Scientist: This site mixes charges of both signs with an exposed leucine. How does a binder pair those charges and still cover the hydrophobic spot? The target is a DUF1488 domain-containing protein from Hyphomicrobium, and the binder is a nanobody, numbered sequentially rather than by an antibody scheme.

Target: MLRKLLNRPARCKGADDPAQPLLPTTEAAEIDGLAVRWIMTDGKKNIVCWARAAALEKLEANPDLEKASYLEAFQRHRQKFEAAAATIHKRGLLDGNAIVVRKENV

Starting nanobody: QVKLEESGGGLVQAGGSLRLSCAASGSTSIIKYMGWFRQAPGKEREFVADINARRGSTYYADSVKGRFTIYRDNYKNTVYLQMNSLKPEDTAVYYCNASRPSTDDEYWGQGTQVTVSS

Predicted starting complex, target first:
């Protein structure tokens, strides 16, 4: 509940604790409104991830991307979405309990 | 700015039907999708259906396919959700949503309660 690291100064040698890696799962991705929802894991729990439609449109270079094509577009760029999600996770920038990948992240 | 006004919620017995309406006003030319989400007590908000405001193509959640139909009035920026064969698990607050994906903008109505009694 509380962040316990707020008062720690930077370490003298600059080393930080390793982040938990964020890994793909076998659960199917699905279209959910203006996003594709998919599941990743940090080895302890599942983390819901969202690929926003604006990010899908950017990666496809298609501002007219139809919703019916969101899932196929996500699968074509899945590695980029997973890398962006891992970056957000490593930086601790979760939105509540979820990771939201927006067009700025890709 | 877009404003959304929902109507048509109420109490209905299982197997019954309701039609929800959502009227959009304001800067409506920017809207690409209009549709519906719902939220049951203790659950996350979930997508129900939407319609592309320009092309008219529709998309449905699997849980409502074949029972719900979304359609629009081309002249009034009004979207309807015809809900047939209602089940108790359809009980939720239904929210109208309008969106412009290119700007990642969403607009929400205040919600209308749908209650399906067994």
């Amino acid at each position: 509940m509380l962040r316990k690291l707020l008062n720690r100064p930077a370490r003298c040698k600059g080393a930080d604790d390793p982040a938990q890696p964020l890994l793909p799962t076998t659960e199917a991705a699905e279209i959910d409104g203006l996003a594709v929802r998919w599941i990743m894991t940090d080895g302890k729990k599942n983390i819901v991830c969202w690929a926003r439609a604006a990010a899908l449109e950017k990666l496809e270079a298609n501002p007219d991307l139809e919703k019916a094509s969101y899932l196929e577009a996500f699968q074509r760029h899945r590695q980029k979405f997973e890398a962006a999600a891992a970056t957000i996770h490593k930086r601790g920038l979760l939105d509540g309990n979820a990771i939201v990948v927006r067009k700025e992240n890709v | 700015q877009v404003k959304l006004e929902e109507s048509g919620g109420g109490l209905v017995q299982a197997g019954g039907s309701l039609r929800l309406s959502c009227a959009a006003s304001g800067s409506t030319s920017i809207i690409k999708y209009m549709g519906w989400f719902r939220q049951a007590p203790g659950k996350e908000r979930e997508f129900v259906a939407d319609i592309n405001a320009r092309r008219g193509s529709t998309y449905y959640a699997d849980s409502v396919k074949g029972r719900f139909t979304i359609y629009r009035d081309n002249y009034k920026n009004t979207v309807y959700l015809q809900m047939n064969s209602l089940k108790p698990e359809d009980t939720a607050v239904y929210y109208c949503n309008a969106s412009r994906p290119s700007t990642d903008d969403e607009y929400w109505g205040q919600g209308t309660q749908v209650t399906v009694s067994s």

Colleague: Each side chain has to suit its own patch. All the structures and outcomes here are computed, and none is measured. Every mutant is compared with the template, the best design so far.

Scientist: Take Ser57Thr + Pro101Leu + Ser102Leu. In CDR2, Ser57 grazes target Glu66; in CDR3, Pro101 rests on target Leu34 and Ser102 makes a backbone hydrogen bond to target Lys103.

Colleague: The modelled interaction gets weaker, with no reliable pose. Losing proline may loosen CDR3, but no change is isolated.

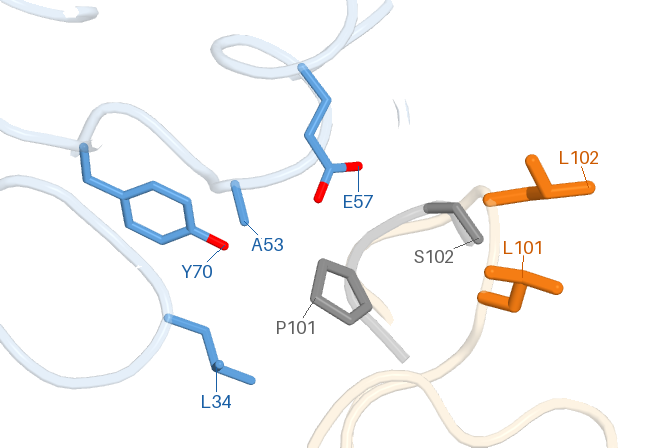
Pro101Leu and Ser102Leu near target Leu34, Ala53 and Glu57, with old side chains gray, new ones orange and target residues blue. In every panel, a dashed line is a polar contact in that particular model; the text follows the consensus of the predictions, so the two can differ.

Scientist: And Tyr33Gly + Asn52Ser? Tyr33, in CDR1, lies against target Lys67 and hydrogen-bonds to its backbone, while Asn52, in CDR2, skims target Glu66.

Colleague: The modelled interface deteriorates and the placement is uncertain. Glycine presumably leaves the lysine's hydrocarbon stem uncovered.

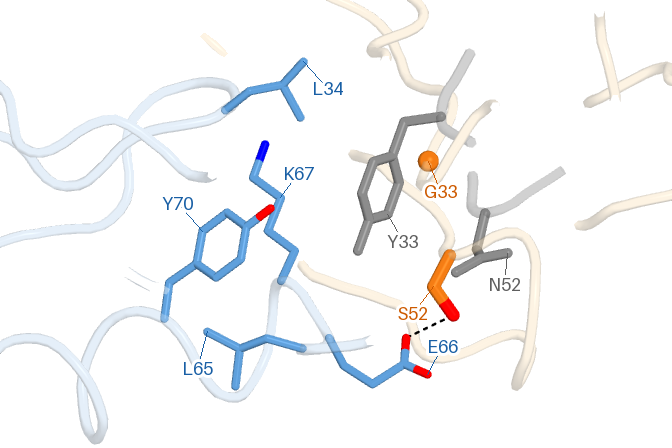
Tyr33Gly and Asn52Ser near target Glu66, Lys67 and Tyr70.

Scientist: Tyr33Gln + Asp104Ser replaces that same ring, plus a CDR3 acid bridging target Arg52 and Arg102.

Colleague: It gives a weaker modelled interaction and no dependable pose. Serine cannot form salt bridges, which may contribute.

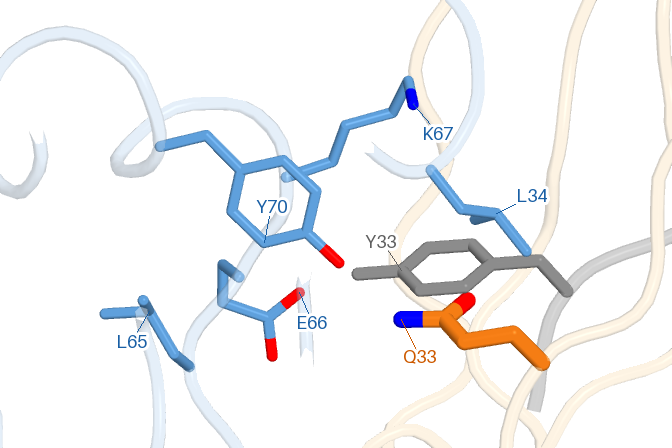
Tyr33Gln near target Glu66, Lys67 and Tyr70.

Scientist: What about Tyr33Gln + Asn52Arg, at the positions beside target Lys67 and Glu66?

Colleague: The modelled interaction is about unchanged, though the pose is doubtful. Arginine might offset the lost ring by reaching Glu66, but no contact confirms that.

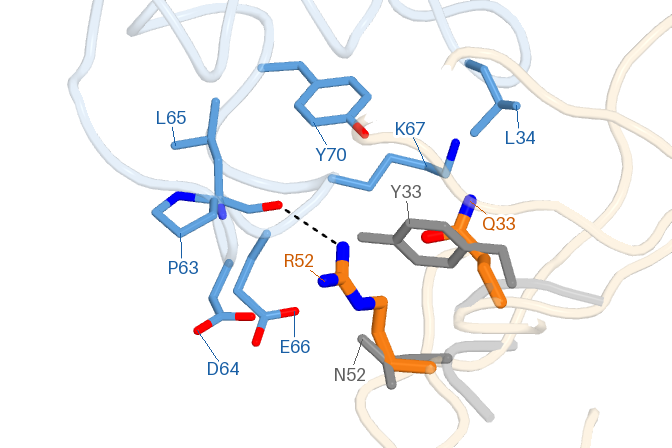
Tyr33Gln and Asn52Arg near target Asp64, Glu66 and Lys67.

Scientist: Consider Lys32Tyr + Pro101Ala + Glu106Phe. Lys32, in CDR1, bridges target Glu57 and bonds to the backbone of target Pro63 and Leu65. Pro101 and Glu106, in CDR3, touch target Leu34, and Glu106 also bridges target Arg52.

Colleague: The modelled interface deteriorates, leaving no trustworthy pose. Removing two charge pairs is a plausible cause.

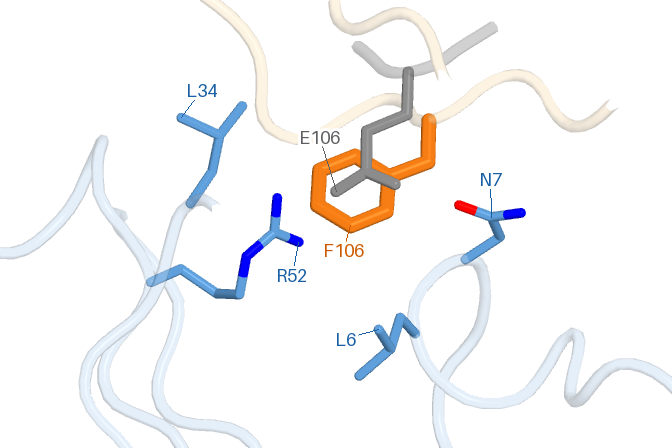
Glu106Phe near target Leu34 and Arg52.

Scientist: How does Tyr33Phe + Ser57Lys + Ser99Arg fare? The old residues meet target Lys67, Glu66 (faintly) and Leu34, respectively.

Colleague: Here the modelled interaction weakens, and the binder has no clear placement. Phenylalanine lacks tyrosine's hydrogen-bonding hydroxyl, but either new positive charge could also be responsible.

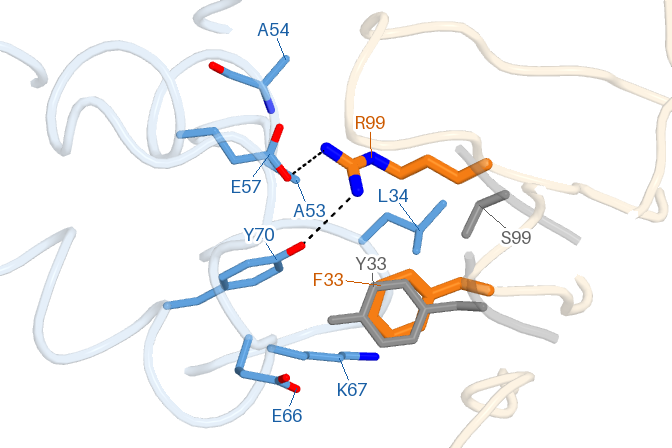
Tyr33Phe and Ser99Arg near target Leu34, Glu57 and Lys67.

Scientist: Then Tyr33Arg + Ser57Ile, replacing the ring on target Lys67 and the serine near target Glu66?

Colleague: A poorer modelled interface results, without a firm pose. Arginine may repel the lysine, and isoleucine offers the glutamate no polar partner.

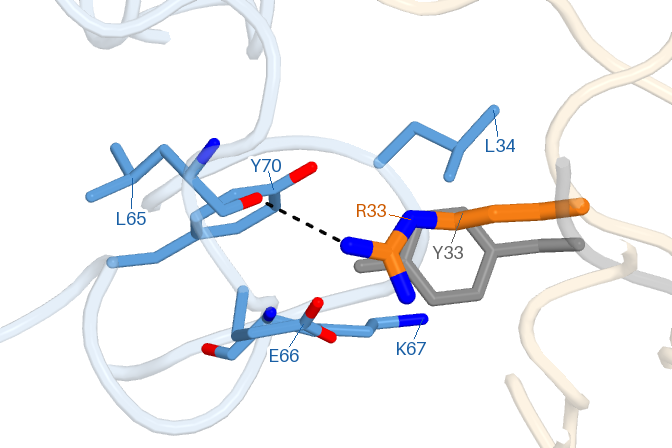
Tyr33Arg near target Glu66, Lys67 and Tyr70.

Scientist: Try Tyr33Trp + Ser99Arg + Ser102Gly. The original residues contact target Lys67, Leu34 and Lys103, in that order.

Colleague: The modelled interaction gets stronger, and this becomes the template. Trp33 spreads over target Glu66 and Lys67, Arg99 keeps Leu34 while bridging target Glu57, and Gly102 retains the backbone bond. Binder Asp104 trades its bridge to target Arg102 for packing on Arg52 and a bond to Ala54's backbone. Binder Tyr59 reaches target Ala68, while Lys32 loses its bond to target Leu65. The broader ring probably helps, although it gives up tyrosine's hydrogen bond. Arg99 also appeared in a weaker mutant, so it is no guarantee.

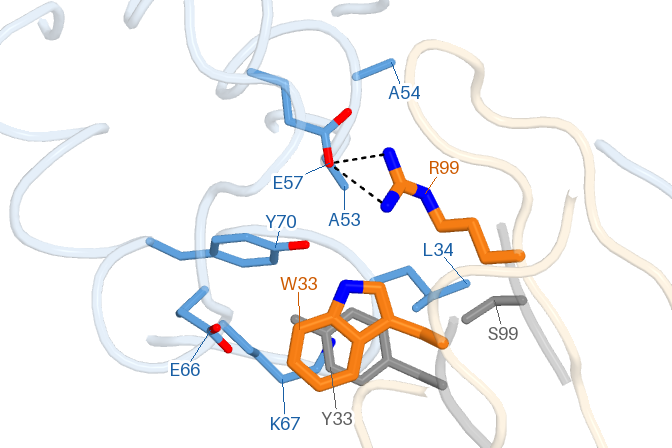
Tyr33Trp and Ser99Arg near target Leu34, Glu57, Glu66 and Lys67.

Scientist: What of Ser57Ala + Thr103Gln? Ser57 now hydrogen-bonds to target Glu66, and Thr103, in CDR3, brushes target Ala54.

Colleague: The modelled interface deteriorates and the pose becomes unreliable. Alanine cannot make that hydrogen bond, which may explain it.

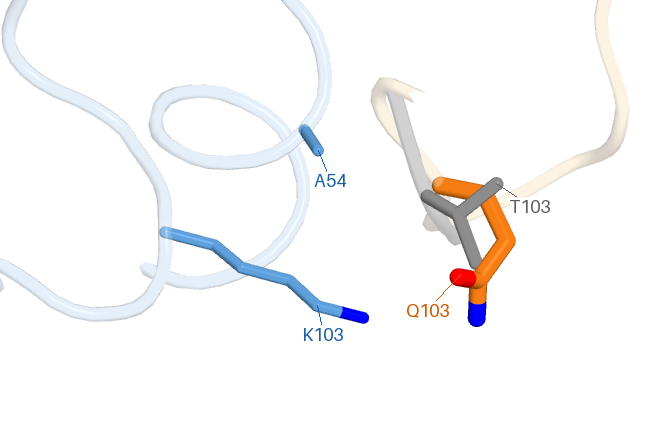
Thr103Gln near target Ala54 and Lys103.

Scientist: Asn97Leu + Arg99Tyr falls within CDR3. Asn97 hardly reaches target Leu34, while Arg99 leans on it and bridges target Glu57.

Colleague: The modelled interface improves, and both changes are carried forward. Leu97 and Tyr99 each pack against Leu34, and Tyr99 and Pro101 reach target Ala53. Binder Asp104 regains target Arg102 but gives up its recently added contacts, and framework Phe37 leaves target Gly33. Burying the exposed leucine seems to outweigh the lost salt bridge.

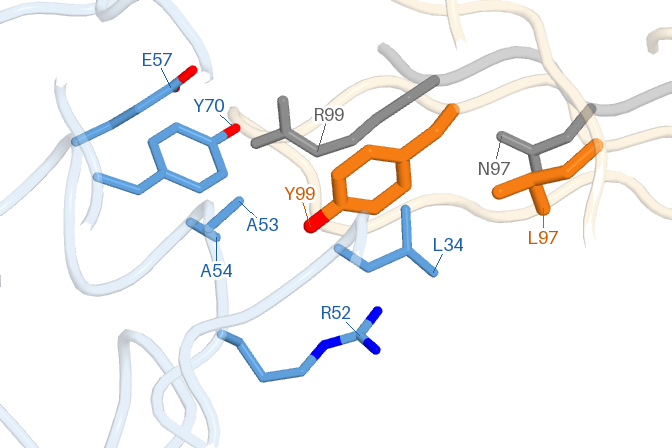
Asn97Leu and Arg99Tyr near target Leu34, Ala53 and Glu57.

Scientist: And Lys32Glu + Asp50Ser + Tyr99Ala? Lys32 bonds to target Pro63's backbone, Asp50 in CDR2 bridges target Lys67, and Tyr99 covers target Leu34 and Ala53.

Colleague: The modelled interaction gets much weaker, with no credible pose. Likely costs include a lost charge pair, less hydrophobic cover and an acid placed near target Glu57.

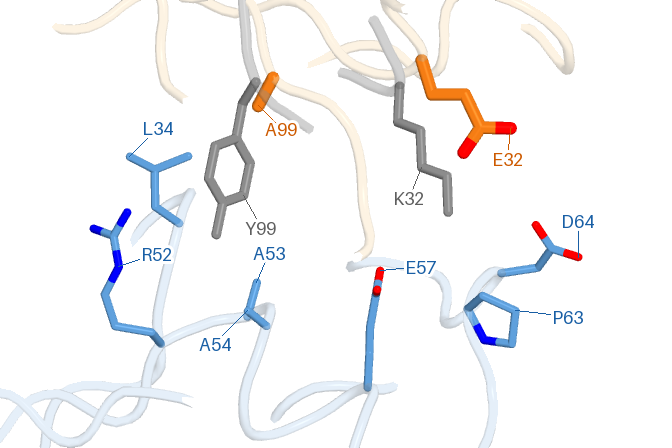
Lys32Glu and Tyr99Ala, laid onto the template's pose, near target Leu34, Ala53, Glu57 and Pro63.

Scientist: How about Asp50Glu + Asn52His + Asp104Tyr? Asp50 pairs with target Lys67, Asn52 grazes target Glu66, and Asp104 bridges target Arg52 and Arg102 while touching Ala54.

Colleague: The modelled interface deteriorates sharply, and no pose is convincing. Tyrosine cannot balance the arginines, and the longer acid may fit the lysine poorly.

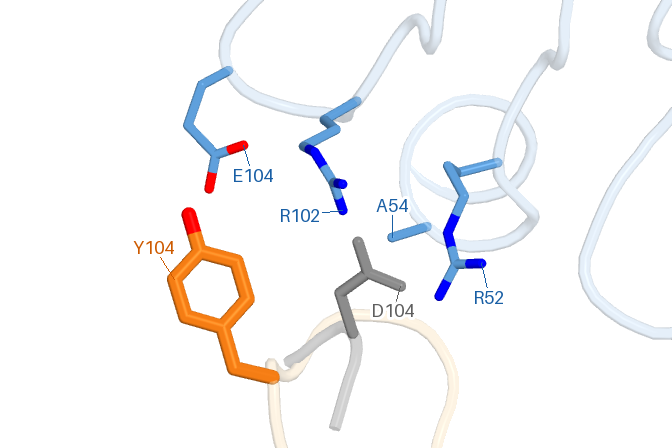
Asp104Tyr, laid onto the template's pose, near target Arg52, Ala54 and Arg102.

Scientist: Take Tyr59Ala + Glu106Asp. Tyr59, in CDR2, sits on target Ile31 and Lys67; Glu106 contacts target Leu34 and Arg52.

Colleague: A far weaker modelled interaction follows, with uncertain placement. Both side chains shrink, so the ring's packing and the acid's reach may each be missed.

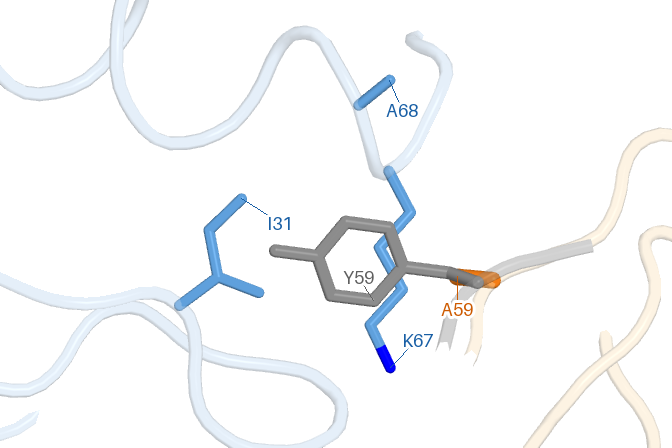
Tyr59Ala near target Ile31, Lys67 and Ala68.

Scientist: What happens with Arg54Gln + Gly102Glu? Arg54, in CDR2, bridges target Asp64, and Gly102 holds the backbone bond to target Lys103.

Colleague: The modelled interaction gets much stronger, making this the template. Gln54 has no lasting contact, and Glu102 simply keeps the backbone bond. Binder Lys32 recovers target Leu65 and Asn52 hydrogen-bonds to target Glu66, while Pro101 leaves target Ala53. These shifts hardly explain so large a gain, and neither change can be credited alone.

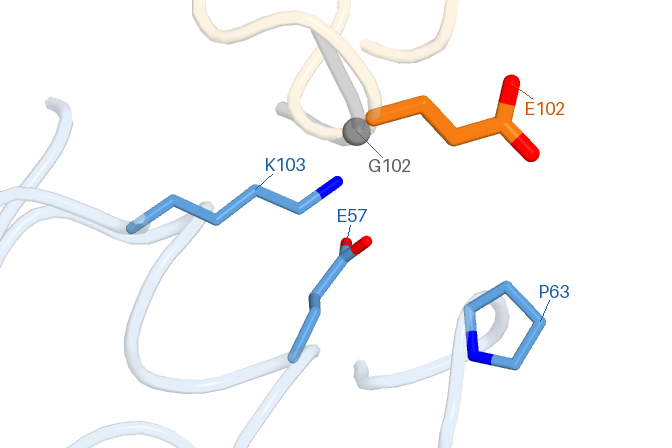
Gly102Glu near target Glu57, Pro63 and Lys103.

Scientist: Consider Lys32Met + Tyr99Phe + Glu106Arg. Lys32 engages target Glu57, Pro63 and Leu65; Tyr99 covers target Leu34 and Ala53; Glu106 meets target Leu34 and Arg52.

Colleague: The modelled interface deteriorates badly, with no secure pose. Methionine removes one charge pair, and the new arginine probably repels Arg52.

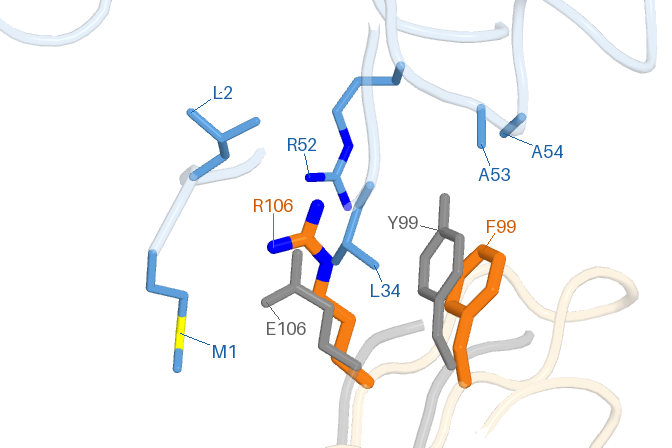
Tyr99Phe and Glu106Arg, laid onto the template's pose, near target Leu34, Arg52 and Ala53.

Scientist: And Leu97Met + Asp105Gln + Glu106Gly? Leu97 and Glu106 touch target Leu34, Glu106 bridges target Arg52, and Asp105 has no steady partner.

Colleague: The modelled interaction weakens greatly. Met97 still packs on Leu34 and Gln105 remains free, but Gly106 loses both contacts, making it the likeliest cause.

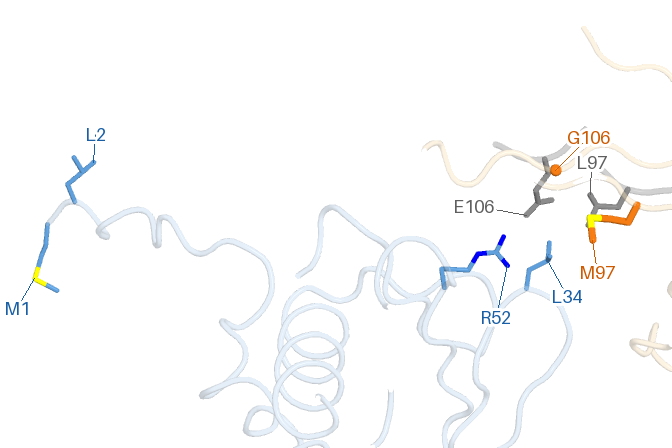
Leu97Met and Glu106Gly near target Leu34 and Arg52.

Scientist: What about Leu97Met + Asp104Tyr? Leu97 lies on target Leu34, while Asp104 bridges target Arg52 and touches Ala54.

Colleague: The modelled interface deteriorates markedly, and the pose is unreliable. Every mutant removing the binder's Asp104 does worse, suggesting its charge matters, though both Met97 mutants do worse too.

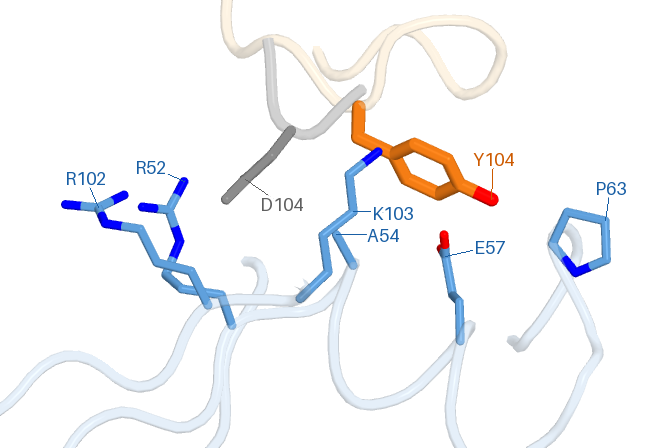
Asp104Tyr near target Arg52, Ala54 and Arg102.

Scientist: Which design comes out best overall?

Colleague: The one carrying Tyr33Trp + Arg54Gln + Asn97Leu + Ser99Tyr + Ser102Glu. Its modelled interaction is far stronger than the starting design's, and its interface is predicted with confidence.

Final nanobody: QVKLEESGGGLVQAGGSLRLSCAASGSTSIIKWMGWFRQAPGKEREFVADINAQRGSTYYADSVKGRFTIYRDNYKNTVYLQMNSLKPEDTAVYYCLAYRPETDDEYWGQGTQVTVSS

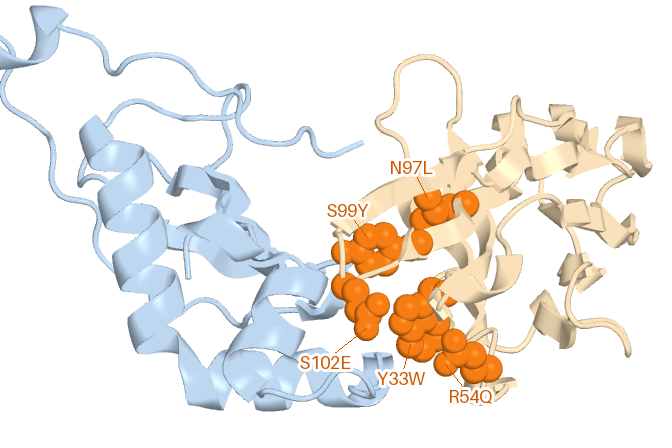
The whole final complex, with the target pale blue, the binder pale orange and side chains that differ from the start as orange spheres.

Scientist: So what does this target want from a binder?

Colleague: The predictions favor hydrophobic cover flanked by matched charges. Binder Leu97 and Tyr99 cover target Leu34, with framework Phe37 and Phe47 around the neighboring target Gly33. Target Lys67 suits broad rings at binder positions 33 and 59, plus the acid of binder Asp50. Target Glu66 takes hydrogen bonds from binder Asn52 and Ser57 and a salt bridge from Arg55. Binder Lys32 pairs with target Glu57, and binder Asp104 and Glu106 with target Arg52. The bond from binder position 102 uses the backbone and survives with serine, glycine or glutamate.

Since changes always come in groups, individual roles remain inferences. Still, the predictions argue against shrinking the rings or neutralizing or reversing the charges at binder positions 32, 50, 104 and 106. Not every salt bridge needs keeping, as those from binder Arg54 and Arg99 both disappear in mutants with stronger modelled interactions.